Designing a minibinder against a Sphingomonas DUF192 protein

A phenylalanine in a loop is the landmark of this site on the target, a DUF192 domain-containing protein from Sphingomonas. Around it lie more loops, rich in proline, with a few charged side chains among them.

Target sequence: MLTLTIKSANGPHVFVVERAKTAAEQERGLMYRTDLKPDGGMLFWPYPADGGAPVNANFWMKNTPSPLDILYIRADRTIARIADNTVPFSEAPIPSGEPVGAVLELMGGRSAELGIAEGDRVTWDESAK

Starting design, 90 residues: GYYNLTEEDYEEAFEEVKEIIENANSVEEWFEEISDYLSAVYKSYGITFDDDGRPYYPDGSLVEYSKEAIKFWNGLRKLVEKKKEEEKNQ

Computed backbone of the complex, before any changes:
């Protein structure tokens, strides 16, 4: 678990999220999960898993029973794109539209509820495990 | 032609998902079968997805994240949680 903050026009928002670090963890993501909390989520970091240069990402909702917000995060830690309130179980790819260095999945609807927007800055403790 | 999703359609889909969970052998099998069923439902309505993952009917109108849809997804998640707990306690 790590603490993550999104700085929005409405002020900072704090989350305590799981980390998907390895390729296997990133492939699974939040598949099969039903226990996501409003201040929880999953940070896919580094993205790609091997820690290489940012790449375009394609995420999906395969085997994912909870709607999610998918936040694509640039290497400079700003939000590049938000796919909000994605459809559970959909296998349609959701592209980042540009190279990203991290991906954050939150409970569906949280971004809109808190006023989190593209361009907002995201910070987290880089010493997290 | 194709129809828009109704409250009755969501209720019917929920009963099918419930039956899948009751008859499947493992949590991962439940999810695979639910995913297959829902994909078939989307296809039967001609629903496609845009680059933001938003679902559209063939006429280009958005499949709304309605109160009925919210109820369905919340109910599904709770049912899965309940079945996971029952298996853990056996």
């Amino acid at each position: 678990m790590l603490t993550l903050t999104i700085k929005s026009a409405n002020g900072p928002h704090v989350f305590v999220v799981e980390r998907a670090k390895t390729a296997a963890e990133q492939e699974r993501g939040l598949m099969y999960r039903t226990d996501l909390k409003p201040d929880g989520g999953m940070l896919f970091w580094p993205y790609p898993a091997d820690g290489g240069a940012p790449v375009n990402a394609n995420f999906w909702m395969k085997n994912t029973p909870s709607p999610l917000d998918i936040l694509y995060i640039r290497a400079d830690r700003t939000i590049a794109r938000i796919a909000d309130n994605t459809v559970p179980f959909s296998e349609a790819p959701i592209p980042s539209g540009e190279p990203v260095g991290a991906v954050l999945e939150l409970m569906g609807g949280r971004s809109a509820e808190l006023g989190i927007a593209e361009g907002d800055r995201v910070t987290w403790d880089e010493s997290a495990k | 032609g194709y129809y828009n999703l109704t409250e009755e359609d969501y209720e019917e889909a929920f009963e099918e998902v419930k039956e899948i969970i009751e008859n499947a052998n493992s949590v991962e099998e439940w999810f695979e079968e639910i995913s297959d069923y829902l994909s078939a439902v989307y296809k039967s309505y001609g629903i496609t997805f845009d680059d933001d993952g938003r679902p559209y009917y063939p006429d280009g109108s958005l499949v709304e994240y309605s109160k009925e849809a919210i109820k369905f997804w919340n109910g599904l998640r709770k049912l899965v949680e309940k079945k996971k707990e029952e298996e853990k306690n056996q």

Nothing was measured at the bench, so every structure and outcome here is a computational prediction.

At the start, the binder gathered F31, I34 and L38 from helix 2, and W73 and L76 from helix 3, around that phenylalanine, target F89. Its two short strands lay against target V87, and the loop between them reached target R81. Each variant was built on, and compared with, the best design so far.

1. F49I/K84S ranked lower. Binder F49 had rested on target V87, S90 and A92, while binder K84 had hydrogen-bonded to the backbone of target Y32. Isoleucine lacks the flat ring and serine the long reach, so either could have mattered, but the variant could not be placed reliably on the target.

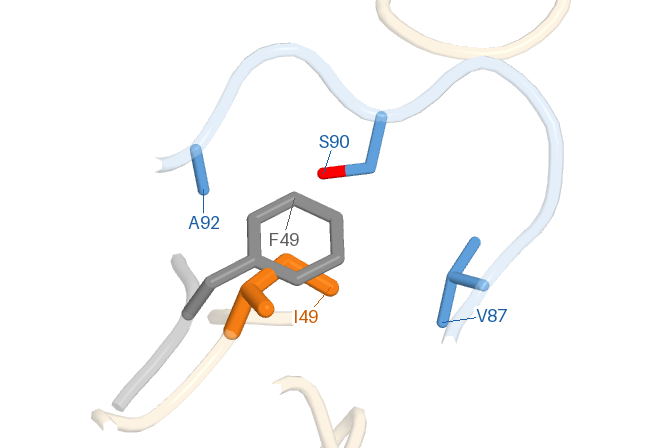
F49I beside target V87, S90 and A92, with the old side chain gray, the new one orange and target residues blue. In every panel, a dashed line is a polar contact in that particular model; the description keeps to bonds found in a majority of the models.

2. With E28I/W73L, predicted affinity decreased. Binder E28 had formed a salt bridge with target R28, and binder W73 had covered target P88 and F89. The pair removed both a charge and a broad aromatic face, and the position of the resulting binder was uncertain.

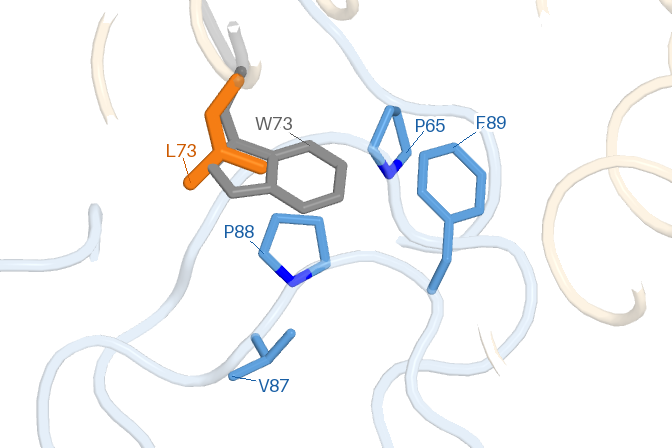
W73L near target P65, V87, P88 and F89.

3. S35N/E81R greatly outperformed the starting design in silico and was carried forward. Binder S35 had hydrogen-bonded to target E91. Asparagine kept that bond, added bonds to the backbone of target N63 and F89, and packed against target K62 and F89. An amide both donates and accepts hydrogen bonds, which suits exposed loop backbone. Binder R81 still packed on target T34, as the glutamate had, and now also bonded to its backbone. Both may have helped, even though binder D36 ended up near the like-charged target E91.

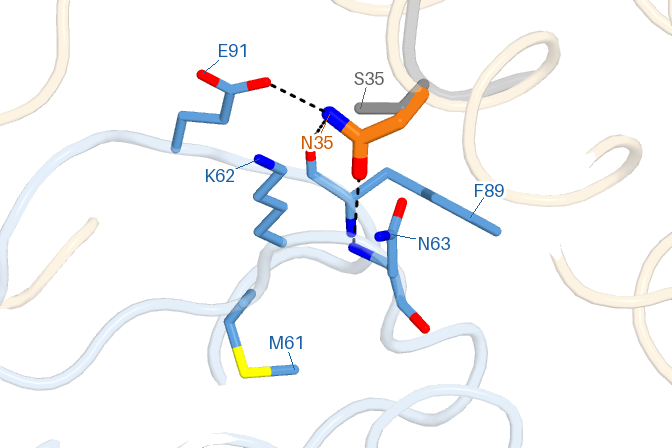
S35N among target K62, N63, F89 and E91.

4. E28L/E32Y was predicted to be strongly deleterious, and no trustworthy pose emerged. The binder gave up the glutamates that had paired with target R28 and hydrogen-bonded to target N63. Both replacements for E28 had now removed its charge and fared poorly, suggesting that the salt bridge mattered, though neither was tested alone.

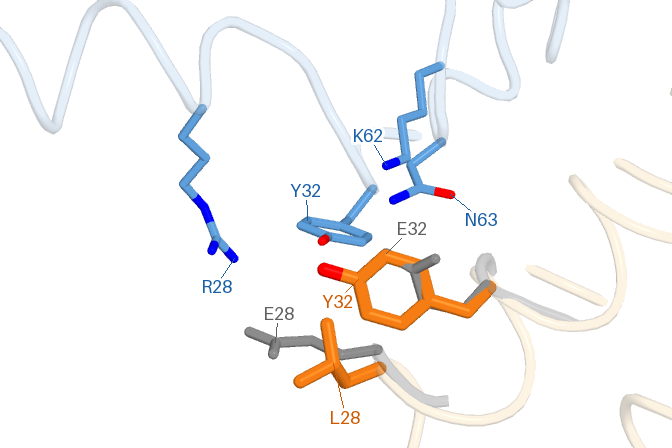
E28L/E32Y laid onto the earlier design's pose, with target R28, Y32, K62 and N63.

5. The modelled interface deteriorated with E32Q/D51E. Binder Q32 retained the hydrogen bond to target N63, and binder E51 kept both the backbone bond to target R81 and the packing on target P95. Binder N35 even gained contact with target N63, so the contacts do not explain the decline.

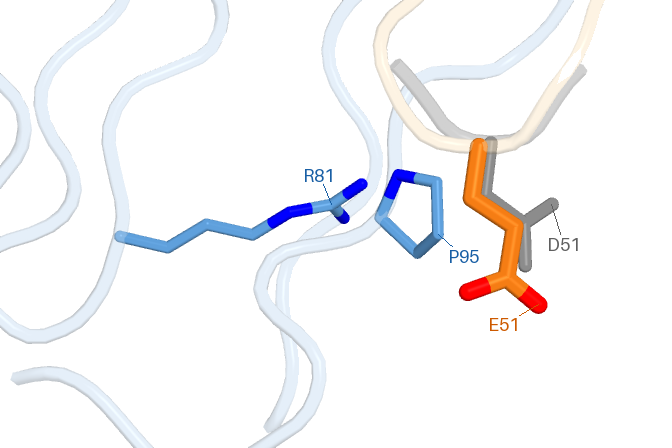
D51E next to target R81 and P95.

6. F31G/F49H ranked far lower. Binder F31 had filled the space among target Y32, N63, P65 and F89. Glycine leaves no side chain there and tends to destabilize a helix, while histidine offered a smaller, more polar ring to the patch around target V87. Either could explain why the model found no convincing placement.

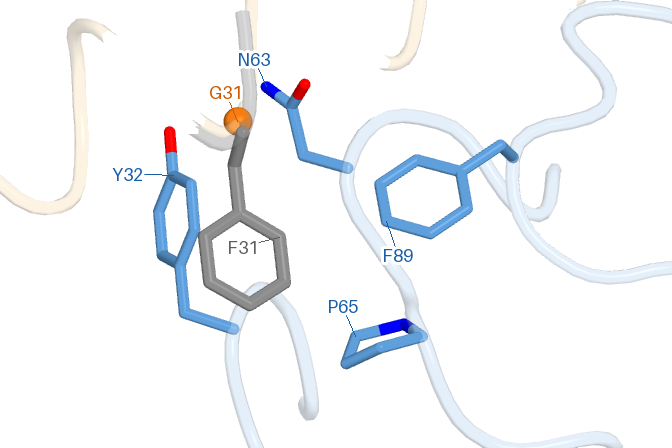
F31G amid target Y32, N63, P65 and F89.

7. R54K/R77I increased predicted affinity and became the best design so far. Binder K54 preserved the arginine's salt bridge with target D84 and added a hydrogen bond to that residue's backbone. Binder R77 had packed on target P65 and S66 and bonded to the P65 backbone; isoleucine gave up the bond and packed on target T34 and P65. A compact hydrocarbon plausibly suits a threonine methyl and a proline ring. The gain came despite binder E32 losing its bond to target N63.

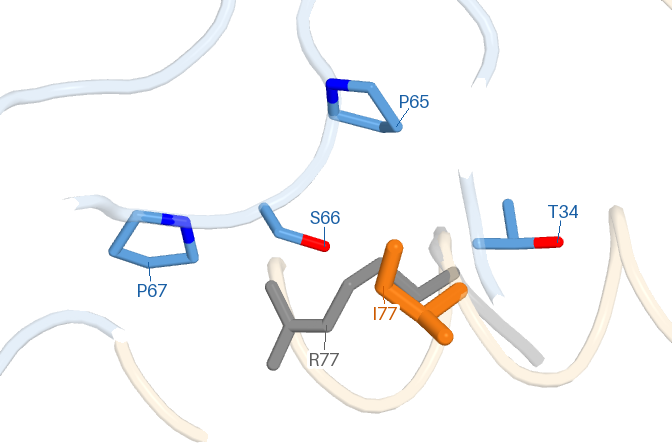
R77I with target T34, P65, S66 and P67.

8. D52N/W73F ranked higher, and both substitutions were kept. At binder position 52, a salt bridge with target R81 became a neutral hydrogen bond. Binder F73 covered target P88 and F89 just as the tryptophan had. Neither that charge nor the larger ring appeared necessary, but the contacts give no clear reason for the gain.

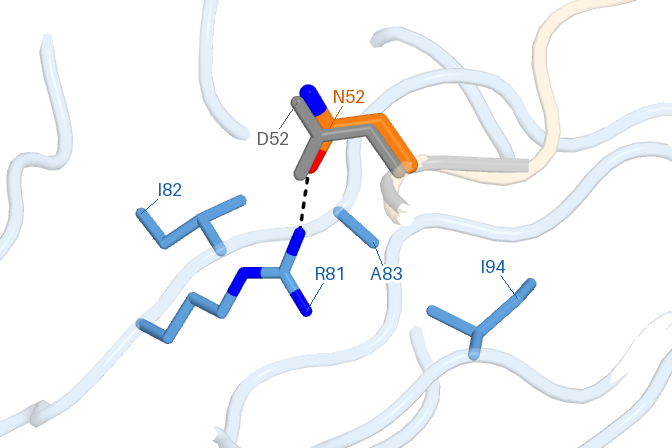
D52N beside target R81, I82, A83 and I94.

9. The modelled interface improved with Y42W/F73Y, which became the best design so far. Binder Y42 had only grazed target V87 and P88, whereas tryptophan packed on target V87, F89 and S90. Binder Y73 stayed on target P88 but lost contact with F89. The broader ring at 42 is the likelier source of the gain, although the two changed together.

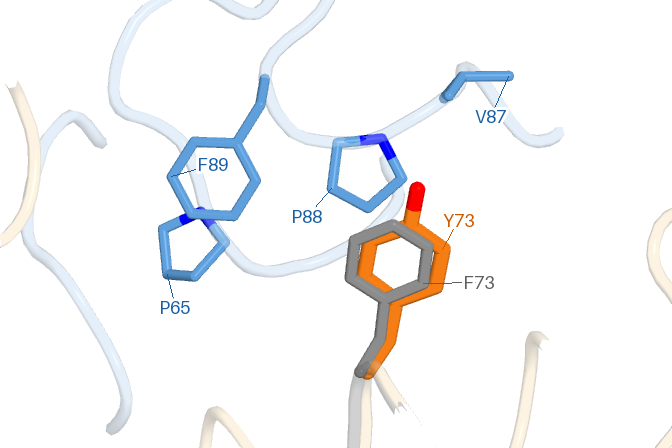
F73Y near target P65, V87, P88 and F89.

10. D51E/K84E was predicted to be neutral and was not kept. The contacts at binder position 51 were unchanged. Binder K84 had hydrogen-bonded to target T34 and the backbone of target Y32, while glutamate scarcely reached T34. Those bonds therefore seemed dispensable in this design.

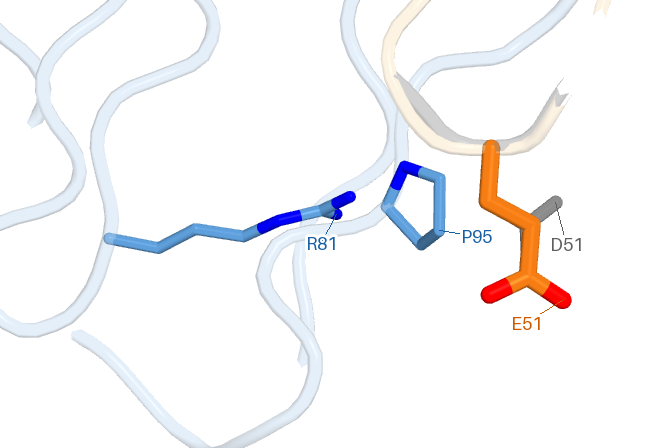
D51E with target R81 and P95.

11. D51E/Y65Q left the ranking about the same and was set aside. Binder Y65 had only brushed target P67 and N85, and glutamine made a hydrogen bond to N85 without evident benefit. Binder E51 again bonded to target R81 through a backbone contact, which should depend little on side-chain length.

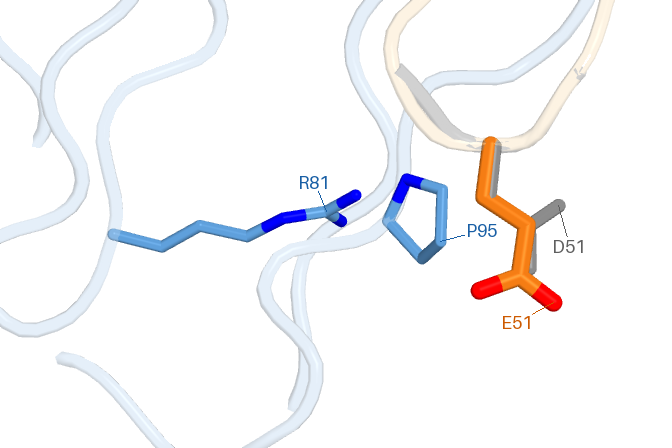
D51E alongside target R81 and P95.

12. Predicted affinity barely moved with E32D/N52Q, so neither was adopted. Binder D32 restored a hydrogen bond to target N63, while binder Q52 lost the asparagine's bond to target R81. Binder D51 picked up a salt bridge with that arginine, and binder K54 lost a bond to the backbone of target N85. Gains and losses may have cancelled.

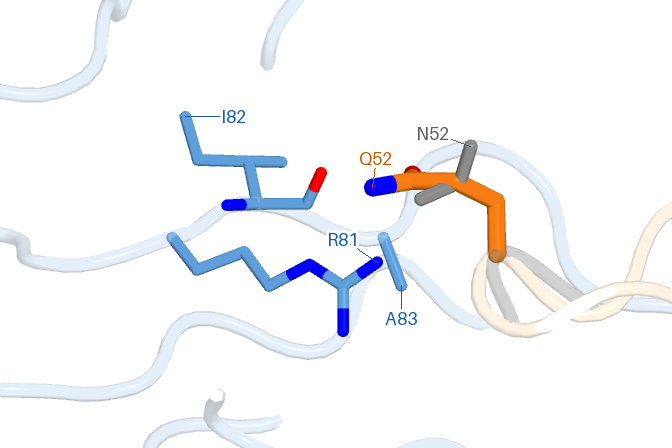
N52Q near target R81, I82 and A83.

13. Y65Q/V80G performed on a par with the best design so far, which stood. Binder Q65 again bonded to target N85. Glycine at binder position 80 gave up most of the valine's packing on target T34, and binder R81 lost its packing there too. Binder F31 shifted toward target T34 and binder E32 engaged target Y32, perhaps compensating.

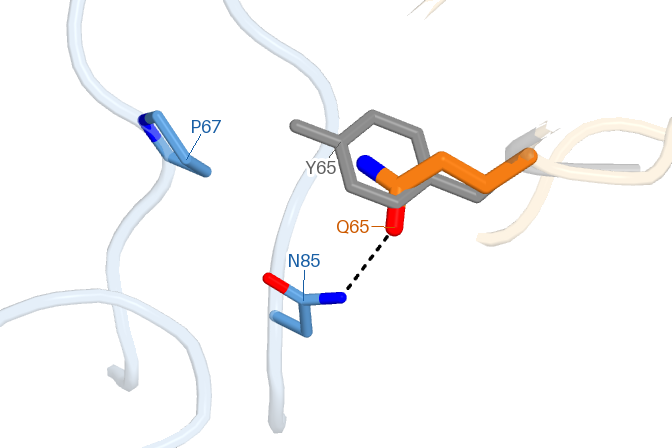
Y65Q beside target P67 and N85.

14. S26T/D51E had no appreciable predicted effect and was dropped. Neither serine nor threonine at binder position 26 touched the target consistently, and binder E51 behaved as before. This is the cleanest sign that D51E was tolerated, and it hints that E32Q caused the decline in variant 5, albeit in an earlier design.

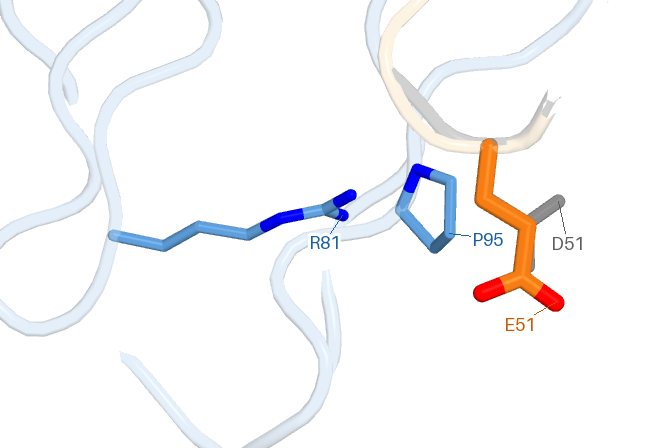
D51E against target R81 and P95.

15. N25K/Y73F ranked about level and was not carried forward. Binder position 25 made no lasting contact with either side chain. Binder F73 regained target F89 while staying on P88, to no net advantage. The two rings appeared interchangeable, which supports Y42W as the useful substitution in variant 9.

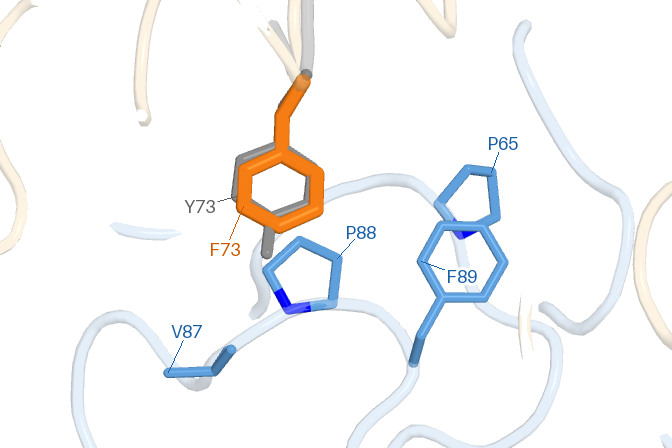
Y73F with target P65, V87, P88 and F89.

16. I34V/W42F underperformed in silico. Binder V34 still packed on target F89, but binder F42 reached only target V87, losing the tryptophan's contacts with F89 and S90. The smaller ring probably could not span the loop, though the shorter side chain at 34 may also have contributed.

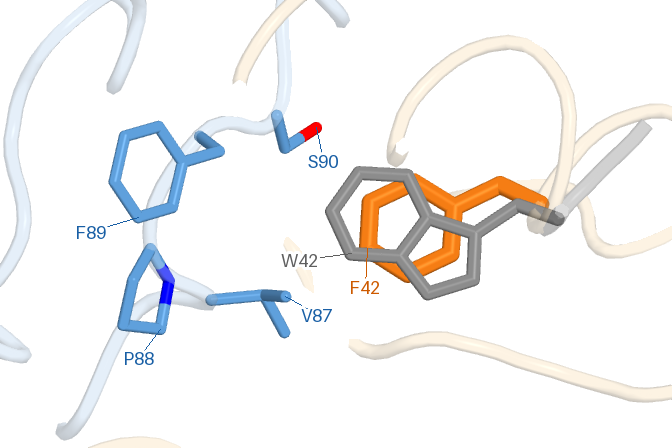
W42F near target V87, P88, F89 and S90.

17. Predicted affinity decreased sharply with N35W/N52Y. Binder W35 lay against target F89, S90 and E91 but made none of the asparagine's hydrogen bonds. Binder Y52 likewise traded its bond to target R81 for packing on R81, I82 and A83. The salt bridge from binder E28 to target R28 also disappeared. Since the bond at 52 had been lost without penalty in variant 12, position 35 is the stronger suspect.

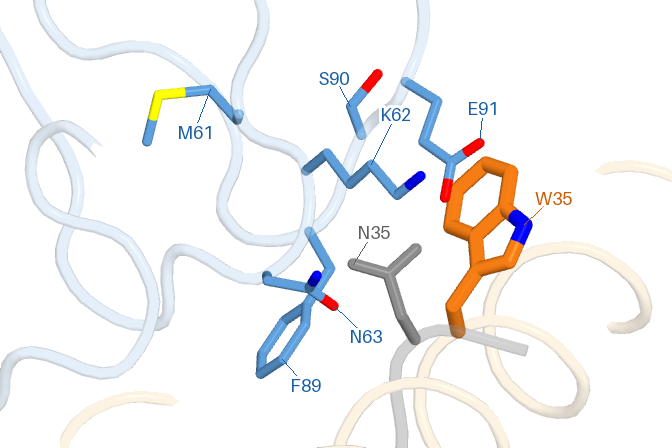
N35W among target K62, N63, F89, S90 and E91.

18. With F31T/W42Q, the modelled interface deteriorated severely. Binder T31 still touched target Y32 and N63 but no longer P65 or F89, and binder Q42 made no consistent contact. Binder N35 lost its bond to the backbone of target F89, binder F49 left target V87, and binder K54 lost its salt bridge with target D84. Removing both rings seems to have loosened the hold on the whole loop.

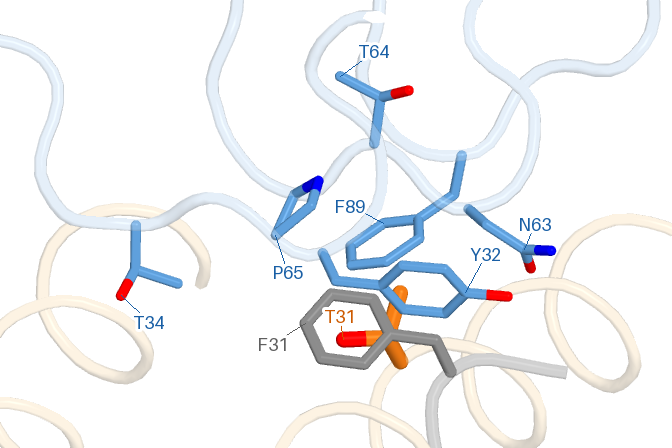
F31T near target Y32, T34, N63, P65 and F89.

The best design overall was variant 9, which ranked far above the start and had a confidently predicted interface. It carried S35N/Y42W/D52N/R54K/W73Y/R77I/E81R.

Final design: GYYNLTEEDYEEAFEEVKEIIENANSVEEWFEEINDYLSAVWKSYGITFDDNGKPYYPDGSLVEYSKEAIKFYNGLIKLVRKKKEEEKNQ

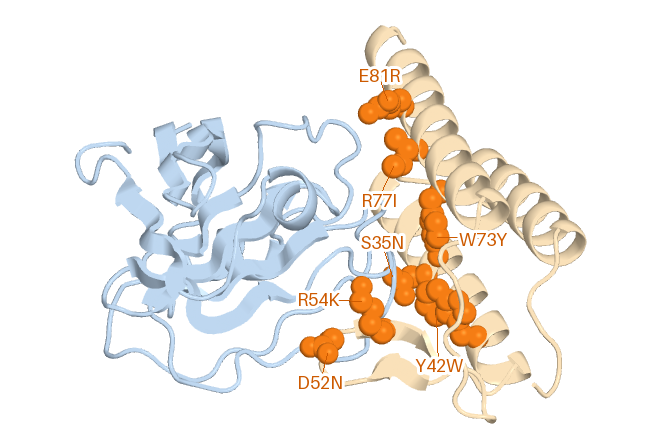
The final complex, with the target pale blue, the binder pale orange and side chains that differ from the start shown as orange spheres.

The predictions favor a binder that encloses target F89 and covers the neighboring V87, P88 and S90 with nonpolar side chains. Here that meant F31, W42 and F49, supported by I34, L38 and L76, with phenylalanine or tyrosine at 73. Beside this core, they favor a small amide at binder position 35 that can bond to the loop backbone and target E91.

Toward the edges, the favored binder had an acid at 28 facing target R28, a lysine at 54 facing target D84, and isoleucine at 77 and arginine at 81 against target T34. Binder positions 25, 26, 51, 65, 80 and 84 tolerated change in the later designs. Because substitutions came in pairs, individual assignments remain inferences, but the predictions argue against shrinking the rings at 31, 42 and 49, putting a bulky aromatic at 35, or replacing the acid at 28 with a hydrophobic side chain.